The target is a bacterial DUF86 domain-containing protein, or possibly one domain of it: MIASSDLGVITEKLILLRQYLGELSEIKDITFNYYMGNKIVKRGAERLLQLLVEVASDINGALLTMGDKTPPESYYESFIKAGKAGLIPDQLAKRLAPSSGLRNRIVHEYGEYKDSIVYKNIKSIHKNYSDYLRSINNYLQKKKI

The starting design is a 64-residue minibinder: DPDEEDKAFIKFLREIVKDAKGGSDKAKQKLIKVLVELMKRTKNEKMVRDLMDLILELINAMLD

Predicted complex (target, then binder):
Amino acid sequence: MIASSDLGVITEKLILLRQYLGELSEIKDITFNYYMGNKIVKRGAERLLQLLVEVASDINGALLTMGDKTPPESYYESFIKAGKAGLIPDQLAKRLAPSSGLRNRIVHEYGEYKDSIVYKNIKSIHKNYSDYLRSINNYLQKKKI
Amino acid sequence: DPDEEDKAFIKFLREIVKDAKGGSDKAKQKLIKVLVELMKRTKNEKMVRDLMDLILELINAMLD
Repeated sequence: MIASSDLGVITEKLILLRQYLGELSEIKDITFNYYMGNKIVKRGAERLLQLLVEVASDINGALLTMGDKTPPESYYESFIKAGKAGLIPDQLAKRLAPSSGLRNRIVHEYGEYKDSIVYKNIKSIHKNYSDYLRSINNYLQKKKI
Repeated sequence: DPDEEDKAFIKFLREIVKDAKGGSDKAKQKLIKVLVELMKRTKNEKMVRDLMDLILELINAMLD
């Protein structure tokens, strides 16, 4: 079914994903004023959001390739294909795919507008990527049977 | 019998994981590291899958 070397790589990425969610959880309930006044928190939040998108897309790519699927060409496509392949619920895929847009905004935009967008999305990103991790766990346990 | 030894070892690890699920996230993380090392060292594909399942149980418990 899934080769043992591929299971090792996927498991390590799931562990990283859980770690990043734990780090994001430490700041998900801070106030807007605190966030805006703290450059380290802003940099950390921006980096964690980027890492979450990247690690989840890596997991999607690894699992889709094992199913003889074509590798996804973008972060957005990776989540849509994950939903269609049954790795995650389709509704969750549609909530996650726009994360590629948020990642692009972090890279290309500066200033208080970007900071506001990032802050506004911390809680939803934490919830959606927690749901993602749960869904992947369930998928992997199911294929054992 | 090698297969029976592997089954006994996984059963032993499963009990440790069950006990750890009620413990701290730090304890779960330490156990995950041990299970990953065991998974890397075995050539038995069934053992790799069983170890991965135990790791997934711990990760899921940390999400709660």

The site is a mostly helical surface of the target. One side carries Leu7, Thr11, Glu12, Leu14, Ile15 and Arg18, and the other runs from Leu133 through Asn137, Leu140 and Gln141 toward the C-terminus. The binder meets it with its second and third helices and its tail.

Nothing here is measured in a lab, and every structure and outcome is a computer prediction. Each variant is built on and compared with the template, meaning the best design so far. All replacements are in the binder.

## Variant 1: positions 62 and 63

The replacements are methionine 62 to phenylalanine, at the end of helix 3, and leucine 63 to arginine, in the tail. Met62 lies against the target's Arg18 and hydrogen-bonds to it through the backbone. Leu63 rests on the target's Leu133 and Arg134, with a backbone hydrogen bond to the latter.

This variant is predicted to bind much more weakly, and no reliable binding arrangement emerges. Arg63 would bring positive charge close to the target's Arg134, and Phe62 is stiffer than methionine, so either could be responsible.

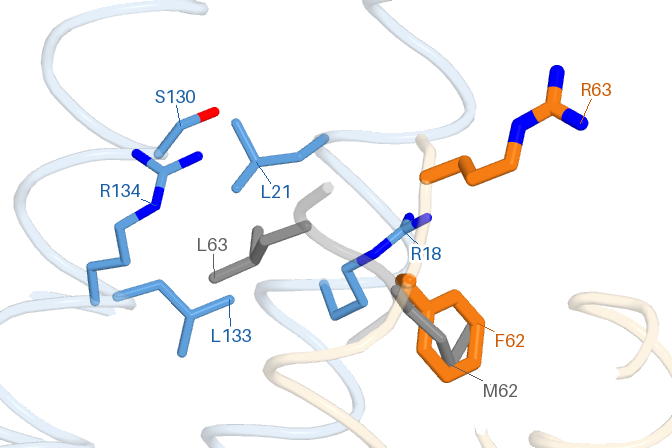
Leu63 to Arg and Met62 to Phe, laid onto the template's pose near the target's Arg18, Leu133 and Arg134, with old side chains gray, new ones orange and target residues blue. The close-ups each come from a single predicted structure, whose polar contacts are dashed; the description keeps to bonds found in a majority of the models.

## Variant 2: positions 36 and 56

Here we have valine 36 to isoleucine in helix 2 and leucine 56 to phenylalanine in helix 3. Val36 only grazes the target's Ile15, while Leu56 sits against its Asn137, Leu140 and Gln141.

The pair is predicted to bind far more weakly, with no trustworthy placement on the target. A rigid ring may not fit the space around position 56, although the two replacements cannot be separated.

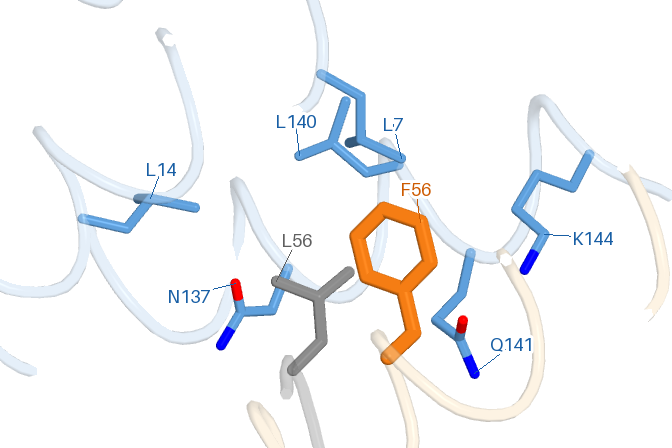
Leu56 to Phe, with the target's Leu14, Asn137, Leu140 and Gln141.

## Variant 3: position 32

The only replacement is isoleucine 32 to glutamate, in helix 2, where Ile32 touches the target's Ile15.

The result is predicted to bind much more tightly and becomes the template. Glu32 keeps the Ile15 contact and forms a salt bridge with the target's Arg18, which gives up its bonds to the binder's Asp25 and Met62. Glutamate probably suits this spot because its methylene groups can lie on a hydrophobic neighbor while its charged tip reaches the arginine.

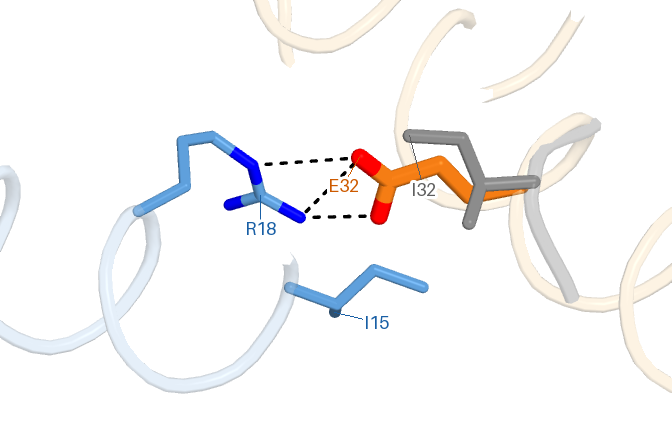
Ile32 to Glu, with the target's Ile15 and Arg18.

## Variant 4: positions 49 and 56

Helix 3 takes arginine 49 to histidine and leucine 56 to valine. Arg49 hydrogen-bonds to the target's backbone at Leu140 and Lys143. Leu56 contacts the target's Asn137 and Leu140, with a backbone hydrogen bond to Asn137.

This design is predicted to bind more weakly. His49 leans on the target's Leu7 without the former hydrogen bonds, and Val56 touches Asn137 and Gln141 but not Leu140. Both side chains are shorter, and their lost reach may outweigh the contacts that the binder's Met52 and Asn60 pick up.

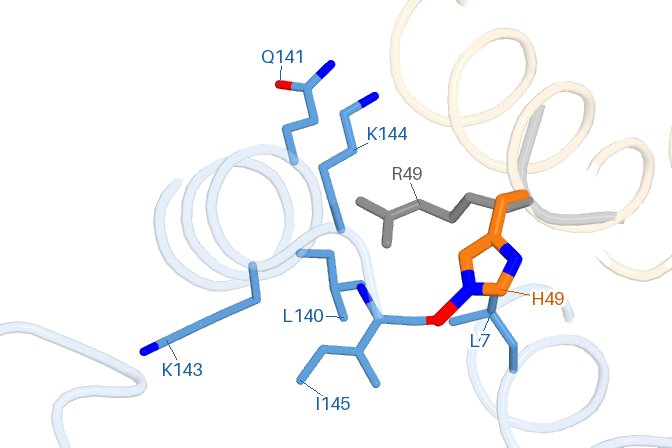
Arg49 to His, with the target's Leu7, Leu140 and Lys143.

## Variant 5: positions 56 and 57

Next come leucine 56 to aspartate and glutamate 57 to glutamine. Leu56 still rests on the target's Asn137 and Leu140, whereas Glu57 just brushes its Gln141.

The variant is predicted to bind much more weakly, and its position on the target is uncertain. Asp56 is the likelier culprit, since burying a carboxylate beside leucines costs it its surrounding water, but Gln57 is not tested alone.

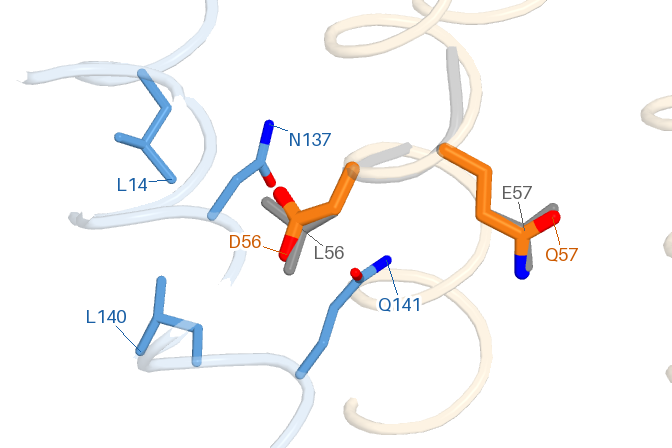
Leu56 to Asp and Glu57 to Gln, laid onto the template's pose beside the target's Leu14, Asn137, Leu140 and Gln141.

## Variant 6: position 63

The tail takes leucine 63 to tyrosine, replacing the side chain that lies on the target's Leu133 and Arg134.

With tyrosine, the design is predicted to bind more weakly. Tyr63 keeps the backbone hydrogen bond to Arg134, but its side chain leaves that residue and spreads over the target's Arg18, Leu21, Ser130 and Leu133. The wider contact does not explain the loss, though leucine may simply fit more snugly.

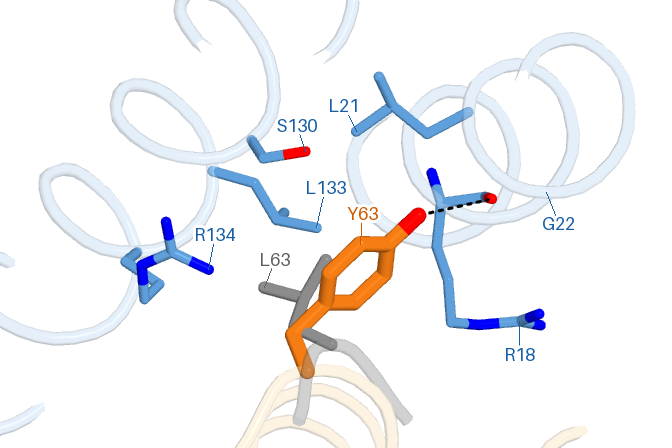
Leu63 to Tyr, with the target's Arg18, Leu21, Ser130, Leu133 and Arg134.

## Variant 7: positions 39 and 46

This one combines methionine 39 to isoleucine in helix 2 with lysine 46 to glutamate in helix 3. Met39 covers the target's Leu7 and Thr11, and Lys46 has no lasting contact with the target.

The combination is predicted to bind more weakly. Ile39 only skims the target's Gly8, and Glu46 stays clear of the interface. The shorter, branched isoleucine probably cannot reach the surface that methionine covers.

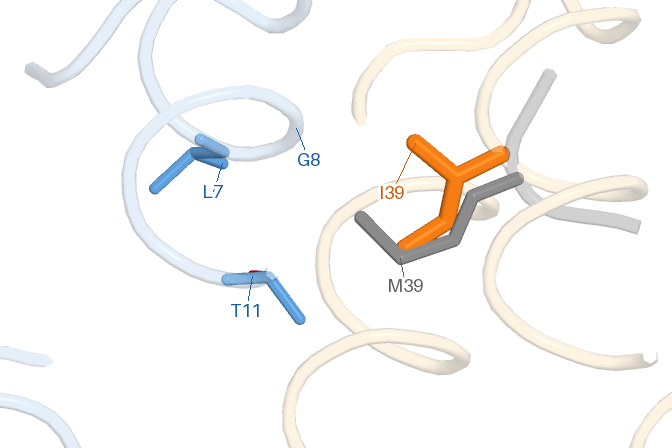
Met39 to Ile, with the target's Leu7, Gly8 and Thr11.

## Variant 8: positions 36 and 56

The replacements are valine 36 to phenylalanine and leucine 56 to isoleucine. Val36 hardly reaches the target's Glu12 and Ile15, and Leu56 lies on its Asn137 and Leu140.

Together they give a design that is predicted to bind far more tightly, and both are carried forward. Phe36 lies across the target's Thr11, Glu12 and Ile15, and Ile56 contacts Asn137, Leu140 and Gln141. The binder's Gln29 also meets Arg18, while its Lys40 loses a salt bridge to Glu12. The ring plausibly fills a gap left by valine, and isoleucine may fit its niche better, but the credit cannot be divided.

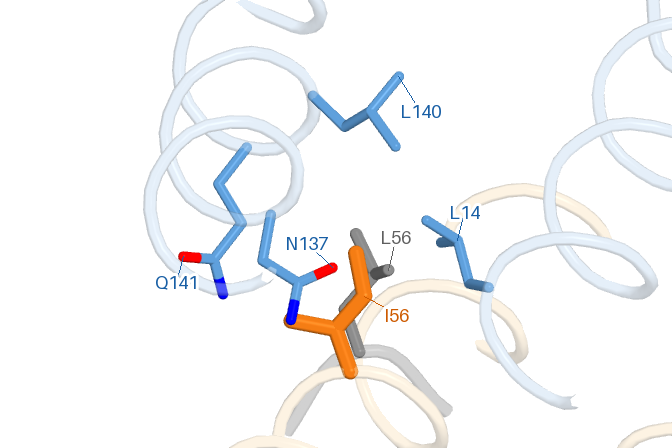
Leu56 to Ile, with the target's Leu14, Asn137, Leu140 and Gln141.

## Variant 9: positions 9 and 53

Now we have phenylalanine 9 to threonine in helix 1 and aspartate 53 to leucine in helix 3. Phe9 makes no consistent contact with the target, and Asp53 forms a salt bridge with the target's Lys144.

This variant is predicted to bind more tightly and takes over as the template. Leu53 rests on the target's Gln141 and Ile145, and the binder's Met52 gains contact with Ile10 and Ile145. Hydrophobic packing at the target's C-terminus may be worth more than the salt bridge. Thr9 stays off the interface, though an indirect effect is possible.

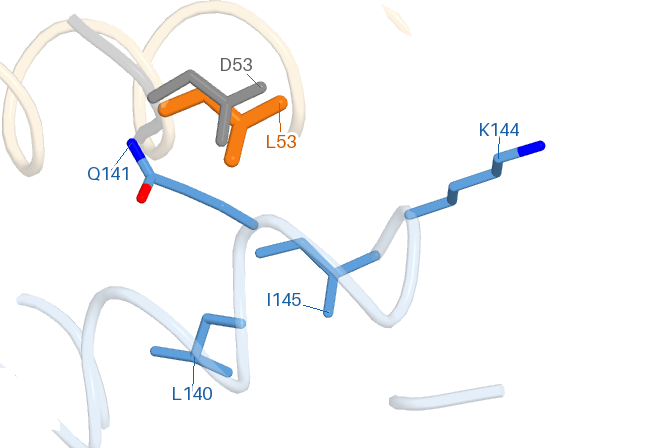
Asp53 to Leu, with the target's Gln141, Lys144 and Ile145.

## Variant 10: position 46

Here lysine 46 to glutamate is tried alone. Lys46 still has no stable partner on the target.

The design is predicted to bind about as tightly as the template, which stays as it is. Glu46 finds no partner either. This supports Ile39 as the cause of the loss in variant 7, although the template has changed since then.

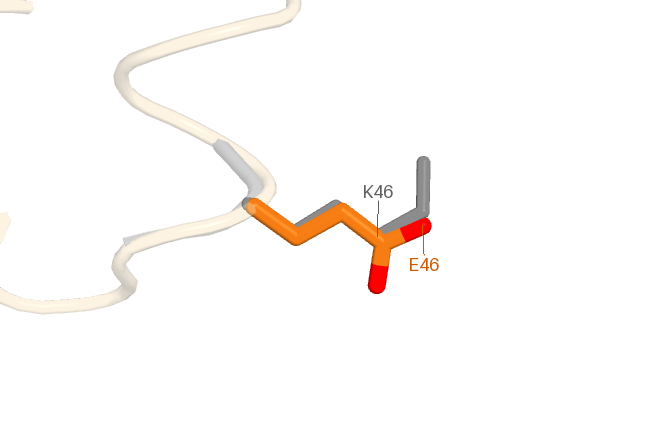
Lys46 to Glu, with no target residue near enough to be drawn.

## Variant 11: positions 36 and 52

This pair is phenylalanine 36 to histidine and methionine 52 to tryptophan. Phe36 covers the target's Thr11, Glu12 and Ile15, and Met52 nestles among its Leu7, Ile10, Leu140 and Ile145.

The variant is predicted to bind much more weakly. His36 loses Thr11, and Trp52 trades Ile10 for Thr11 and Gln141. The binder's Val48 and Arg49 come off Leu7, and its Leu53 comes off Gln141. The bulky indole may prop helix 3 away from the target, and the smaller, more polar histidine may be a poorer cover than phenylalanine.

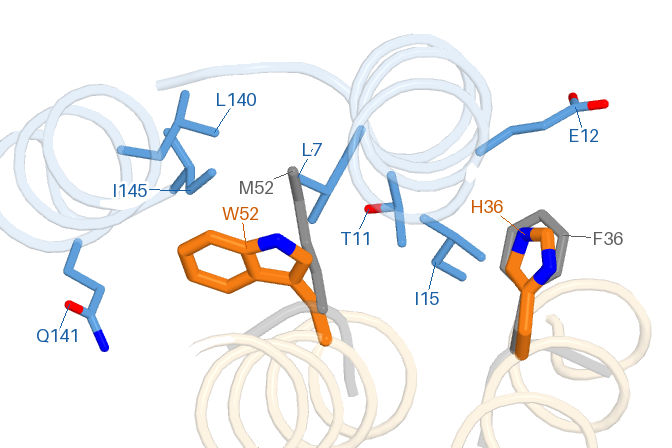
Met52 to Trp and Phe36 to His, with the target's Leu7, Thr11, Glu12, Ile15, Leu140 and Ile145.

## Variant 12: positions 32 and 56

The replacements are glutamate 32 to arginine and isoleucine 56 to leucine. Glu32 touches the target's Ile15 and pairs with its Arg18, while Ile56 contacts its Leu14, Asn137, Leu140 and Gln141.

This design is predicted to bind far more weakly. Arg32 keeps only Ile15, and Leu56 loses Leu14 and Gln141. The binder's Gln29 leaves Arg18, and its Asn60 leaves Asn137. Repulsion between the arginines is a likely contributor, possibly along with a poorer fit at 56.

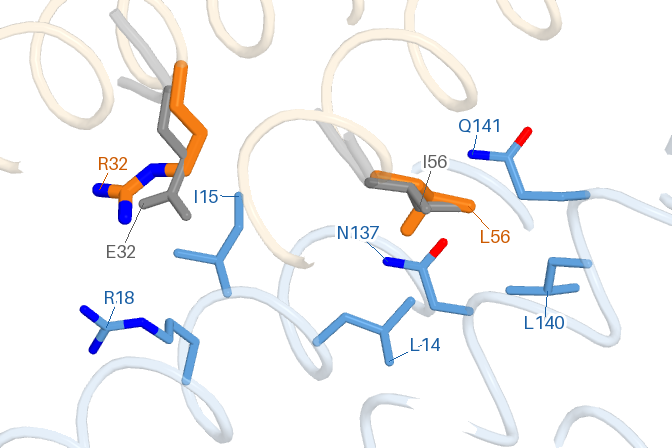
Ile56 to Leu and Glu32 to Arg, with the target's Leu14, Ile15, Arg18, Asn137, Leu140 and Gln141.

## Variant 13: positions 45 and 60

Helix 3 receives glutamate 45 to proline and asparagine 60 to glutamate. Glu45 is in faint contact with the target's Ser4, and Asn60 hydrogen-bonds to its Asn137.

The result is predicted to bind much more weakly. Pro45 still grazes Ser4, and Glu60 touches Asn137 without the hydrogen bond. The binder's Arg49 loses its bond to the backbone of the target's Ile145, and Met52 loses Ile10 and Ile145. Glutamate may be too long for the Asn137 bond, or proline may shift the start of the helix.

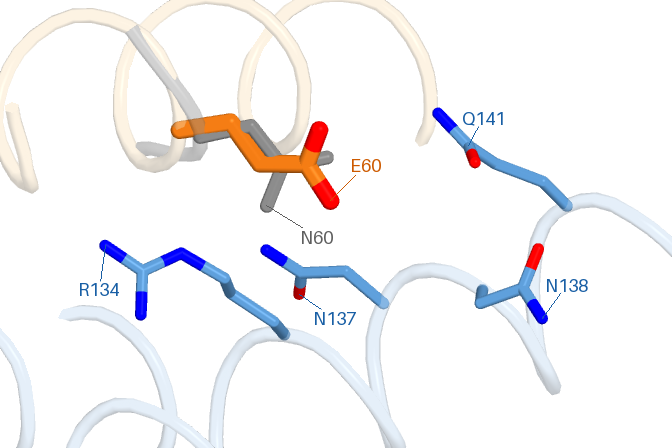
Asn60 to Glu, with the target's Arg134, Asn137, Asn138 and Gln141.

## Variant 14: positions 59 and 60

Here the replacements are isoleucine 59 to tyrosine and asparagine 60 to glutamine. Ile59 sits among the target's Leu14, Ile15, Arg18 and Leu133, next to the bond between the binder's Asn60 and the target's Asn137.

The pair is predicted to bind far more weakly. Tyr59 exchanges Leu133 for Asn137, Gln60 hydrogen-bonds to Gln141 instead, and the binder's Ile55 loses the target's Thr11 and Ile15. Tyrosine may be too large for its pocket, and glutamine, like glutamate, may overshoot Asn137.

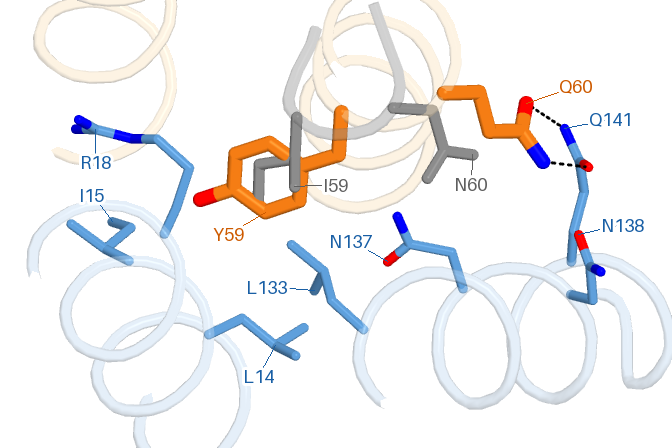
Ile59 to Tyr and Asn60 to Gln, with the target's Leu14, Ile15, Arg18, Leu133, Asn137 and Gln141.

## Variant 15: positions 55 and 64

This variant has isoleucine 55 to valine in helix 3 and aspartate 64 to alanine in the tail. Ile55 rests on the target's Thr11 and Ile15, and Asp64 makes a backbone hydrogen bond to its Arg134.

Predicted binding is essentially unchanged, and the template is kept. Val55 holds the same partners. Ala64 has no persistent contact, but the backbone of the binder's Leu63 now bonds to Arg134, which may compensate.

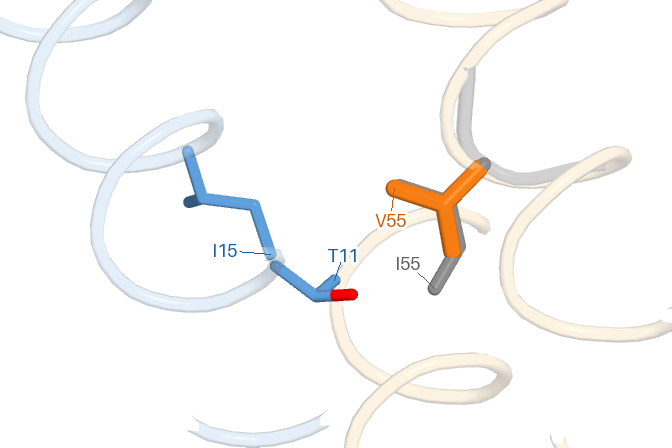
Ile55 to Val, with the target's Thr11 and Ile15.

## Variant 16: position 63

The replacement is leucine 63 to aspartate, where Leu63 lies against the target's Leu133 and Arg134.

The variant is predicted to bind much more weakly. Asp63 makes no lasting contact, despite the arginine nearby. This patch seems to reward aliphatic packing more than a complementary charge, which also fits leucine's advantage over tyrosine.

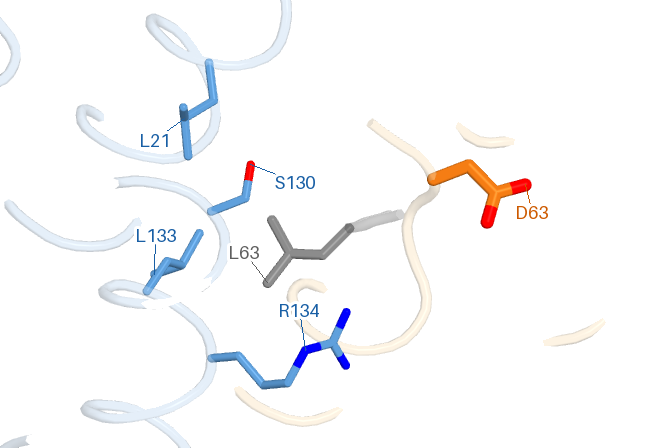
Leu63 to Asp, with the target's Leu21, Ser130, Leu133 and Arg134.

## The resulting design

The best design overall is variant 9: DPDEEDKATIKFLREIVKDAKGGSDKAKQKLEKVLFELMKRTKNEKMVRDLMLLIIELINAMLD

It differs from the start by Thr9, Glu32, Phe36, Leu53 and Ile56. It is predicted to bind much more tightly than the starting design, and its interface is modelled with confidence.

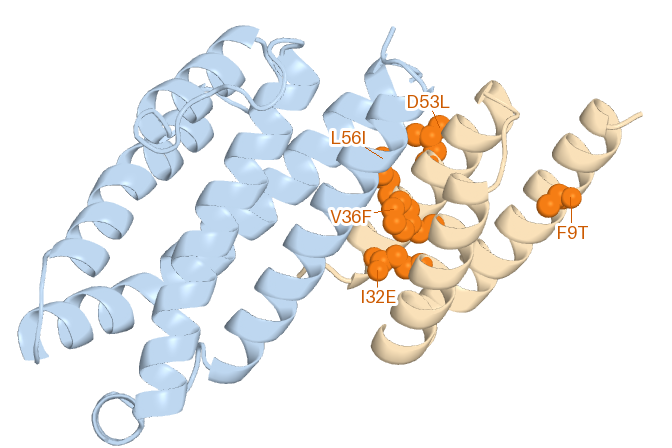
The final complex, with the target pale blue, the binder pale orange and the side chains that differ from the start as orange spheres.

## What this target wants

The predictions favor a hydrophobic stripe of medium-sized side chains along the binder's helix 3 and tail: Met52, Leu53, Ile56, Ile59 and Leu63, with isoleucine or valine at 55. On helix 2, they favor a long, flexible Met39 over the target's Leu7 and Thr11, and Phe36 over its Thr11, Glu12 and Ile15.

The preferred polar groups are Glu32 facing the target's Arg18, Asn60 bonding to its Asn137, and Arg49 reaching its terminal backbone. Position 46 accepts either charge. The preferences at 32 and 63 rest on single replacements, while most others are inferred from pairs.

The predictions argue against large rings at 52, 56, 59 and 63, charged side chains at 56 and 63, and positive charge at 32. They also disfavor shorter side chains at 39 and 49 and longer ones at 60.